Side-chain swaps in a minibinder against the arginine decarboxylase AaxB

The target is the bacterial pyruvoyl-dependent arginine decarboxylase AaxB: MYALPNLVILVNGAAEGETELTAFDNALRKAGIGDLNLIRVSSIVPPGARVSPMPKIPRGSLTPAAYAKAVSSCPGQRIAACVGAGITPEGGVLMEASGACSAAELEERVRRMVEEAMHARGFLEYDLHLASAEHVVERVGSAVAAAVLWHDGATDERDVSKGGGK

The starting binder has 81 residues: QREVLLMKFTSDGETYKLFVRRSEENPNAFWATVKDEDGKFIFGSYARSKKRVKALARVLKENSDEPIEDVLRRVVIELGR

This is the structural model for those sequences.
């Protein structure tokens, strides 16, 4: 029943909140995924999937995502989150990291993680895409970066194209 | 952070900025980031050569009448070549 995802959507967000959970919720809203029910997945991009801007996803949709989250209530602390996608036509991986550090540091770390995972699978040449967020905490802050896996209904479009009985 | 504003561009009446930062670990490669005018992250990619950065910039510049979502699809295709 579940269609294999054909889209990878990379997003980020950072925000303050009155509590740690509401700071995270606000960061998800800034990233455009705050009204979804995220299902955390580990690390696999299916064959044929492509990077895409965020499509319209109905509120409350069960939405597979790999994501990194940083939350802190320490004023002045720099926090960051990063997600990366290594992609070939035959598939790929998602990797993520977060911490009390700069986004630039995480970007290089995530690049290395993606490279290791891709090489372990025999993908020596691949495209790399990423999203990262960096935030300096004021009271309670969160940074998030996510790779959402989605299916845009290409099967429905293919069915319509082939619906001409051809 | 050594990110440099490479260009501003428009997409369907909105202004965006393309930033690049050279990779410390791969001297021919660049982190390329598109942000809106308020600094919000829109898109990020690792360009493995300066030629790829130029191709990305060309696609962003040449498709100003299209919504950013459609322009970014073209960018992804171009970077995979």
């Amino acid at each position: 029943m579940y269609a294999l995802p054909n889209l990878v959507i990379l997003v980020n967000g950072a925000a303050e909140g009155e509590t740690e959970l509401t700071a995270f919720d606000n960061a998800l809203r800034k990233a455009g995924i705050g009204d979804l029910n995220l299902i955390r997945v580990s690390s696999i991009v299916p064959p044929g999937a492509r990077v895409s801007p965020m499509p319209k996803i109905p509120r409350g949709s069960l939405t597979p995502a790999a994501y990194a989250k940083a939350v802190s209530s320490c004023p002045g602390q720099r926090i960051a989150a990063c997600v990366g996608a290594g992609i070939t036509p035959e598939g790929g991986v998602l990797m993520e990291a977060s911490g009390a550090c700069s986004a630039a540091e995480l970007e290089e770390r995530v690049r290395r993680m993606v490279e290791e995972a891709m090489h372990a699978r025999g993908f020596l040449e691949y495209d790399l895409h990423l999203a990262s967020a960096e935030h300096v905490v004021e009271r309670v802050g969160s940074a998030v970066a996510a790779a959402v896996l989605w299916h845009d209904g290409a099967t429905d479009e293919r069915d319509v194209s082939k619906g001409g009985g051809k | 952070q050594r990110e440099v504003l490479l260009m501003k561009f428009t997409s369907d009446g909105e202004t965006y900025k393309l930033f690049v930062r050279r990779s410390e670990e791969n001297p021919n490669a660049f982190w390329a980031t598109v942000k809106d005018e308020d600094g919000k992250f829109i898109f990020g990619s690792y360009a493995r050569s300066k030629k790829r950065v130029k191709a990305l910039a060309r696609v962003l510049k040449e498709n100003s009448d299209e919504p950013i979502e459609d322009v970014l699809r073209r960018v992804v295709i171009e970077l995979g070549r």

The site combines a target strand spanning Asp127 to Ala131, a charged helix bearing Glu107, Glu108, Arg111 and Arg112, and the segment from Arg50 to Pro53. The binder's fourth strand pairs with the target strand through Gly44 and Tyr46. Its Arg21, Glu25 and Trp31 face the charged helix, and its second helix lies against the target's Val51 and Pro53.

All structures and outcomes here come from computation, and no affinity is measured. Each candidate is compared with the parent sequence, the best design up to that point.

Candidate 1. The p.Ile42Leu/p.Val76Pro variant shows improved predicted binding. Binder position 42, in the fourth strand, goes from no steady contact to grazing the target's Pro53. In the second helix, Pro76 gives up valine's contact with target Val51 and lightly touches Asp127 and His129. Elsewhere, binder Phe41 reaches Leu10, and Gly44 and Arg73 gain hydrogen bonds to His129 and Ser52, while Ser45 loses two hydrogen bonds and Trp31 its packing against Glu108. Proline may reshape the helix and resettle the interface, but neither swap can be credited alone. Both enter the parent sequence.

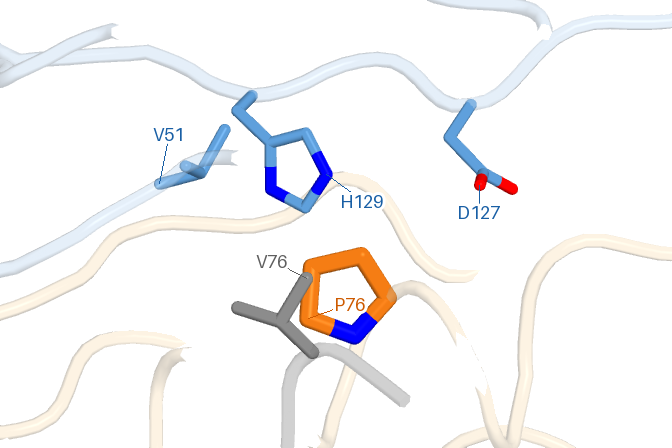
The p.Val76Pro swap near target Val51, Asp127 and His129, with the old side chain gray, the new one orange and target residues blue. Each close-up shows one of several predicted models, with close polar atoms joined by dashes; the text follows the consensus of the predictions, so the two can differ.

Candidate 2. For p.Ser45Leu, predicted affinity declines sharply. Binder Ser45 only brushes the target's Leu128 and His129, yet with leucine no reliable binding arrangement emerges. The position lies between the two residues that pair with the target strand, so a bulkier side chain may hold the backbones apart.

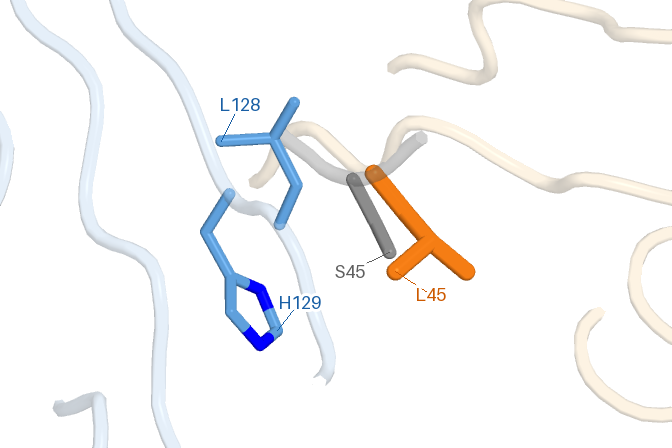
The p.Ser45Leu swap beside target Leu128 and His129.

Candidate 3. What p.Arg21Asn/p.Glu69Tyr does is greatly reduce modelled binding. In the parent, Arg21 of the second strand forms a salt bridge with target Glu107, and Glu69 of the second helix rests against target Pro53. The variant cannot be placed with confidence. Asparagine lacks arginine's charge and reach, and tyrosine adds bulk, but their effects are not separated.

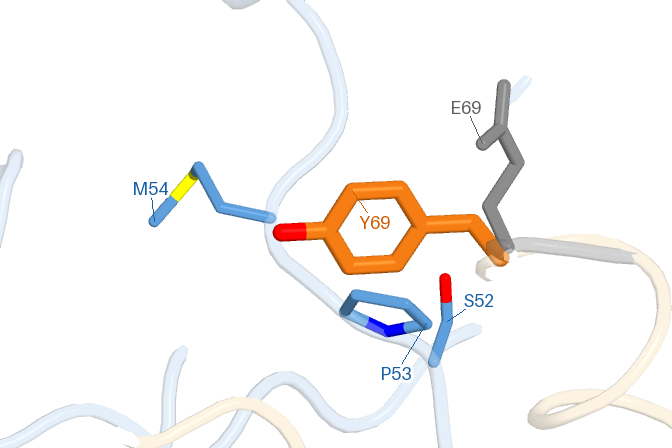
The p.Glu69Tyr swap, overlaid on the parent's pose near target Ser52, Pro53 and Met54.

Candidate 4. With p.Ser23Ala in this binder, predicted binding goes down steeply. Ser23 sits in a binder loop and hydrogen-bonds to the target's Glu108. Alanine removes only the hydroxyl, yet the modelled complex becomes uncertain, which suggests that this small polar contact helps position the loop.

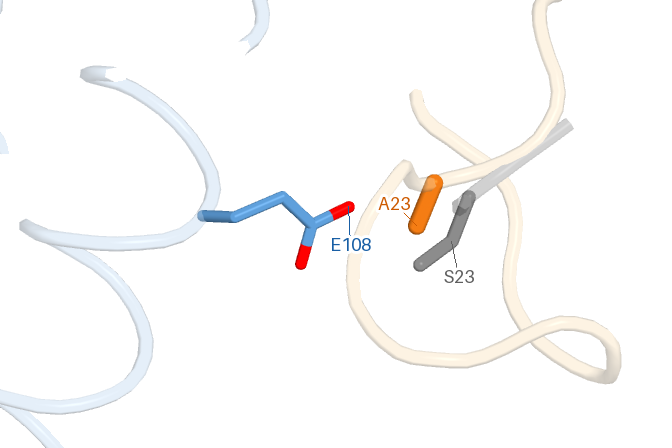
The p.Ser23Ala swap, overlaid on the parent's pose beside target Glu108.

Candidate 5. The p.Pro76Asp variant shows much weaker predicted binding, with no dependable placement. Binder Pro76 lies at the edge of the target's Asp127 and His129. Uncharged valine and proline are both accommodated here, whereas aspartate would bring a negative charge close to Asp127, a plausible source of repulsion.

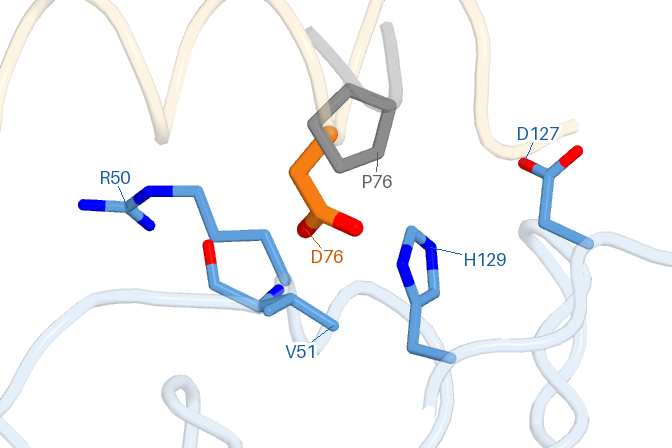
The p.Pro76Asp swap, overlaid on the parent's pose among target Arg50, Val51, Asp127 and His129.

Candidate 6. For p.Phe41Tyr/p.Arg48Asp, computed affinity falls a long way, and the binder's position is unresolved. These loop residues flank the binder's fourth strand: Phe41 covers target Leu10, Asn12 and Ala131, and Arg48 hydrogen-bonds to the backbone of target Tyr126. Tyrosine adds a hydroxyl to a largely nonpolar contact, while aspartate shortens a side chain and reverses its charge. Either could be responsible.

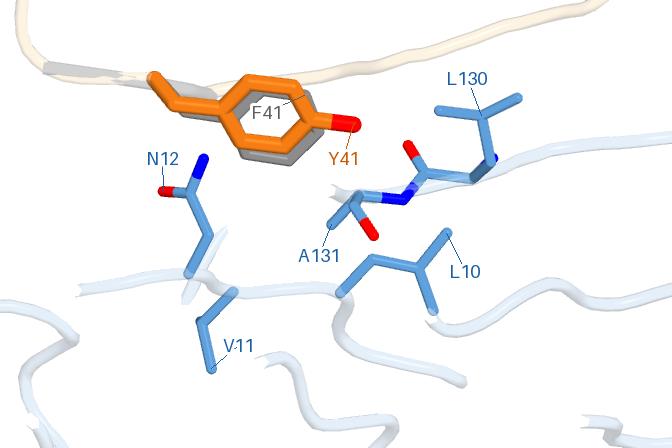
The p.Phe41Tyr swap, overlaid on the parent's pose near target Leu10, Val11, Asn12, Leu130 and Ala131.

Candidate 7. The effect of p.Leu42Ala/p.Arg48Met is a large drop in predicted binding, leaving no trustworthy complex. Binder Leu42 has only marginal contact with target Pro53, though it may support the binder's own fold. Methionine keeps much of Arg48's length but has no side-chain donor for the Tyr126 backbone. Both candidates that replace Arg48 fare badly, but each carries a second swap, so its role remains an inference.

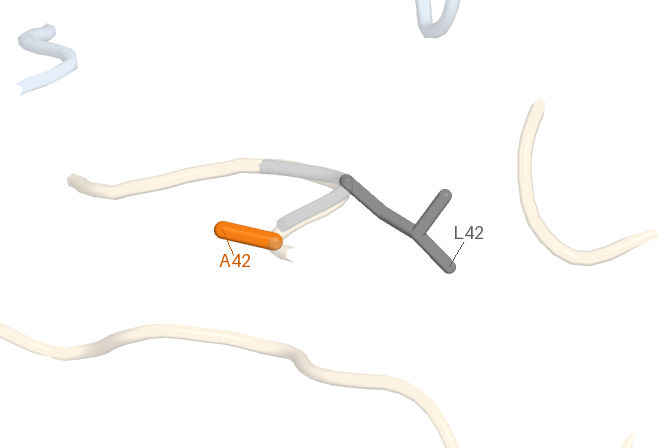
The p.Leu42Ala swap, overlaid on the parent's pose, with no target residue close enough to draw.

Candidate 8. If p.Glu25Pro is made, expected binding goes down markedly and the docking becomes unreliable. In its binder loop, Glu25 forms salt bridges with the target's Arg111 and Arg112, while lying against the like-charged Glu108. Proline removes that possible repulsion, but it also removes both bridges and restricts the backbone, apparently a much greater cost.

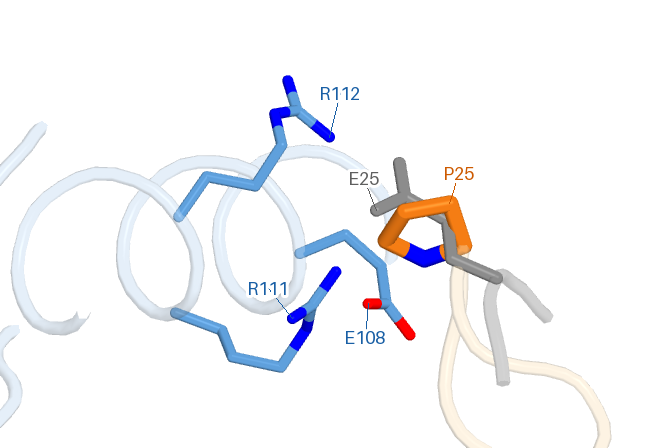
The p.Glu25Pro swap, overlaid on the parent's pose near target Glu108, Arg111 and Arg112.

Candidate 9. The p.Phe41Ala variant shows strongly reduced binding in the prediction and finds no settled position. A methyl group cannot span the target's Leu10, Asn12 and Ala131 as the binder's phenyl ring does. This swap isolates position 41 and suggests that covering this patch matters.

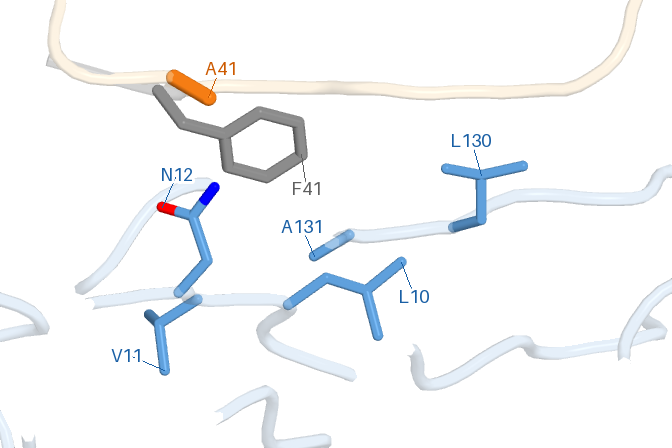
The p.Phe41Ala swap, overlaid on the parent's pose near target Leu10, Val11, Asn12, Leu130 and Ala131.

Candidate 10. For p.Ser23Lys, predicted affinity declines heavily. Lysine might in principle replace the binder serine's hydrogen bond to target Glu108 with a salt bridge, but no credible complex forms. Its long, positive side chain would also approach target Arg111. Together with the alanine result, this points to a need for a short hydrogen-bond donor.

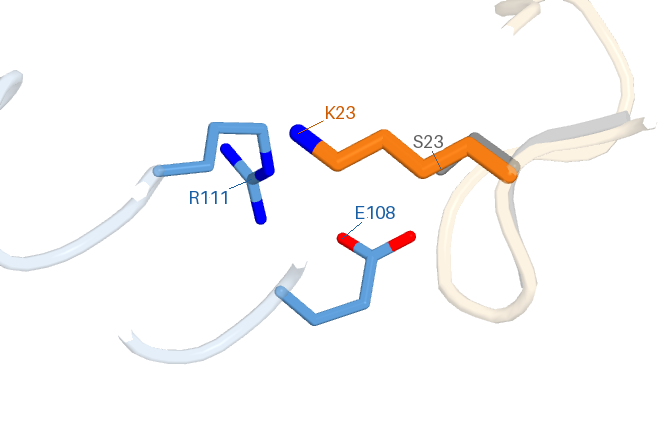
The p.Ser23Lys swap, overlaid on the parent's pose near target Glu108 and Arg111.

Candidate 11. What p.Ser23Thr/p.Leu72Val does is cut modelled binding severely, leaving the arrangement in doubt. Threonine retains the hydroxyl that binder Ser23 offers to target Glu108, but adds a methyl branch. In the second helix, valine shortens the Leu72 side chain that rests on target Pro53. Crowding at the first position or lost packing at the second could explain the result.

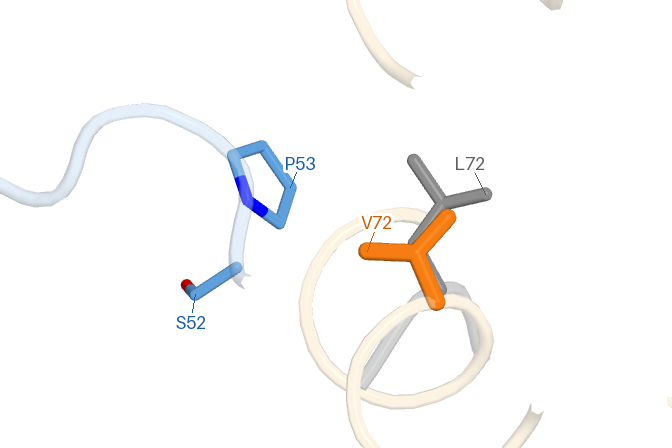
The p.Leu72Val swap, overlaid on the parent's pose beside target Ser52 and Pro53.

Candidate 12. With p.Arg73Asp, predicted binding goes down drastically. From the binder's second helix, Arg73 lies along target Leu7, Arg50 and Ser52, hydrogen-bonds to Ser52 and forms a salt bridge with Asp152. Aspartate yields no convincing placement. Although it removes the like-charge pairing with Arg50, it is probably too short for these contacts and would repel Asp152.

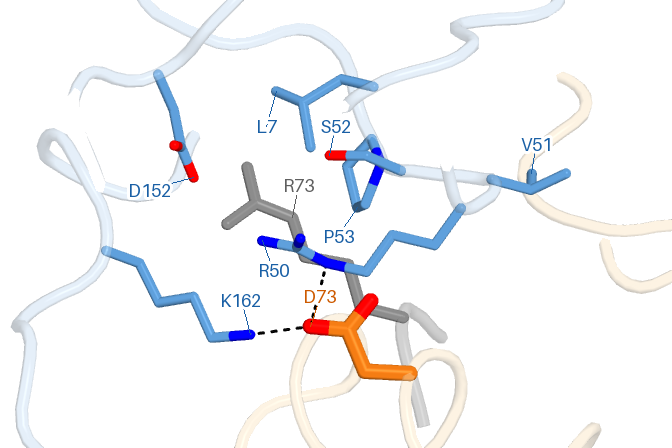
The p.Arg73Asp swap near target Leu7, Arg50, Ser52 and Asp152.

Candidate 13. The p.Leu79Tyr variant shows essentially unchanged predicted binding. Leu79, late in the binder's second helix, has no consistent target contact, and tyrosine merely skims target Asp127. The position seems too peripheral for a ring to add much, and the parent keeps leucine.

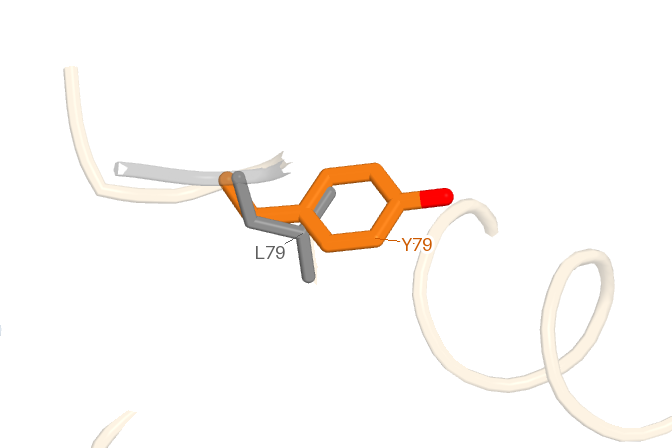
The p.Leu79Tyr swap, with no target residue close enough to draw.

Candidate 14. For p.Arg21Gln, computed affinity declines substantially, and no well-defined complex remains. Glutamine is polar and fairly long, but cannot reproduce the binder arginine's salt bridge with target Glu107. As with asparagine in candidate 3, the charge is lost, this time with no other swap to share the blame.

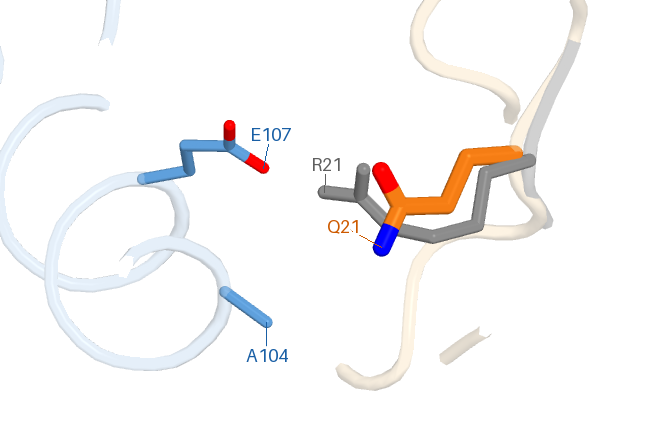
The p.Arg21Gln swap, overlaid on the parent's pose near target Ala104 and Glu107.

Candidate 15. The effect of p.Trp31Leu is to weaken predicted binding greatly. Trp31, in the binder's third strand, nestles among target Glu107, Arg111, Leu128 and Leu130 and hydrogen-bonds to Glu108. With leucine the binder adopts a different pose, in which position 31 meets the target's Gly76 and Glu138. The broad indole, with its hydrogen-bond donor, appears to tie the target's helix and strand into one site.

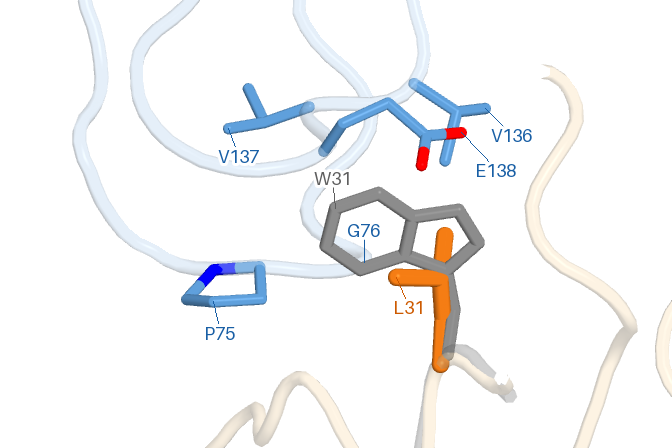
The p.Trp31Leu swap, with the old binder overlaid on the new pose near target Pro75, Gly76 and Glu138.

Candidate 16. If p.Phe43Trp is made, predicted binding goes up. In the binder's fourth strand, Phe43 contacts target Val51 and His129, whereas tryptophan keeps only His129. Binder Ser45 regains its hydrogen bond to the backbone of target Leu128. The larger ring may sit better against the histidine and adjust the strand pairing, though the contacts only partly explain the gain. The swap joins the parent sequence.

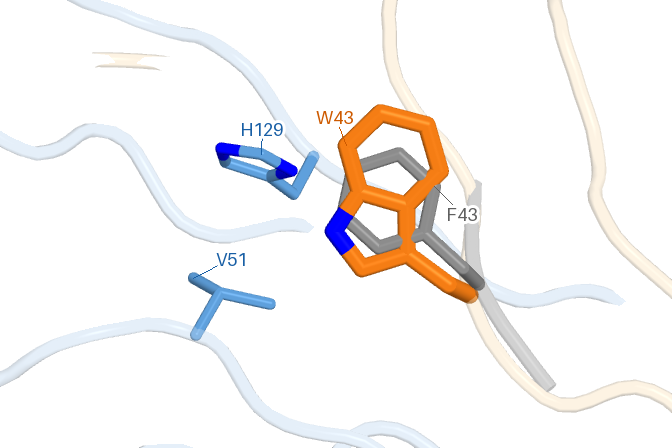
The p.Phe43Trp swap beside target Val51 and His129.

Candidate 17. The p.Glu25Asp/p.Glu78Asp variant shows far lower predicted binding and cannot be docked reliably. Both binder positions keep their charge but lose a methylene. Asp25 may fall short of the target's Arg111 and Arg112, consistent with the loss of those bridges in candidate 8. Glu78 has no steady target contact, but aspartate could destabilize the second helix, so the cause is not isolated.

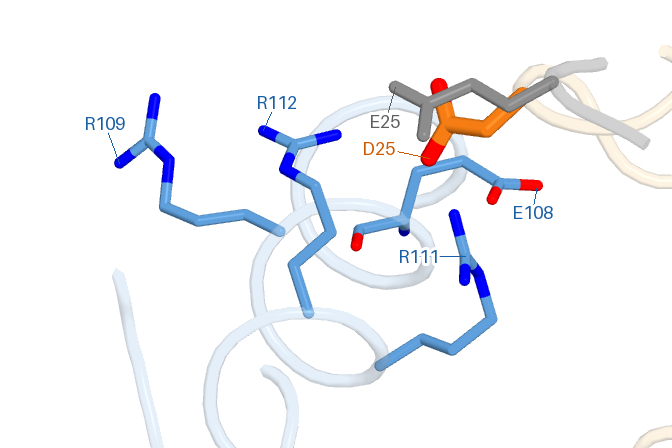
The p.Glu25Asp swap, overlaid on the parent's pose near target Glu108, Arg109, Arg111 and Arg112.

The best design overall is candidate 16, carrying p.Ile42Leu/p.Phe43Trp/p.Val76Pro: QREVLLMKFTSDGETYKLFVRRSEENPNAFWATVKDEDGKFLWGSYARSKKRVKALARVLKENSDEPIEDVLRRVPIELGR

Its predicted binding is far better than that of the starting binder, and its interface is modelled with confidence. Further contacts include a salt bridge from binder Arg52 to target Asp127, a hydrogen bond from the Glu24 backbone to target Glu108, and Arg81 lying against target Pro89 and Glu125.

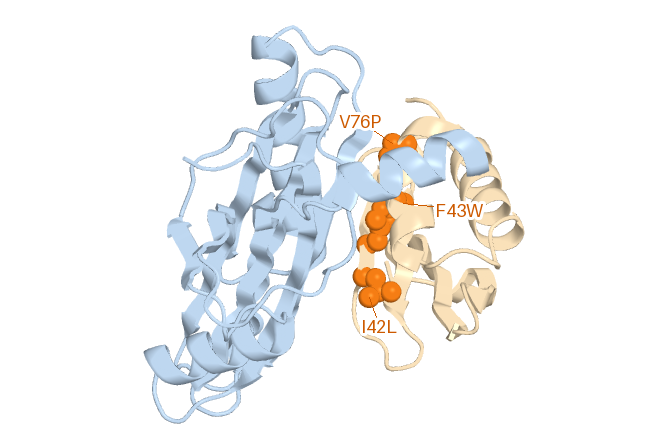
The final complex, with the target pale blue, the binder pale orange and the side chains that differ from the start as orange spheres.

The predictions favor a binder that pairs its backbone with target Leu128 and Leu130 through Gly44 and Tyr46, keeping a small serine at 45. Around this pairing they favor aromatic side chains: Trp31 between the target's helix and strand, Phe41 over Leu10 and Ala131, and Trp43 against His129. The polar contacts they support are binder Arg21 to Glu107, Ser23 to Glu108, Glu25 to Arg111 and Arg112, and Arg73 to Ser52 and Asp152. Leu42, Arg48, Glu69 and Leu72 are worth retaining, although each is tested only alongside another swap, and the benefit of Pro76 is not separated from that of Leu42. The predictions disfavor bulk at 45, smaller side chains at 31 or 41, aspartate at 73 or 76, and removing the charge at 21 or 25, even where a like charge on the target lies nearby.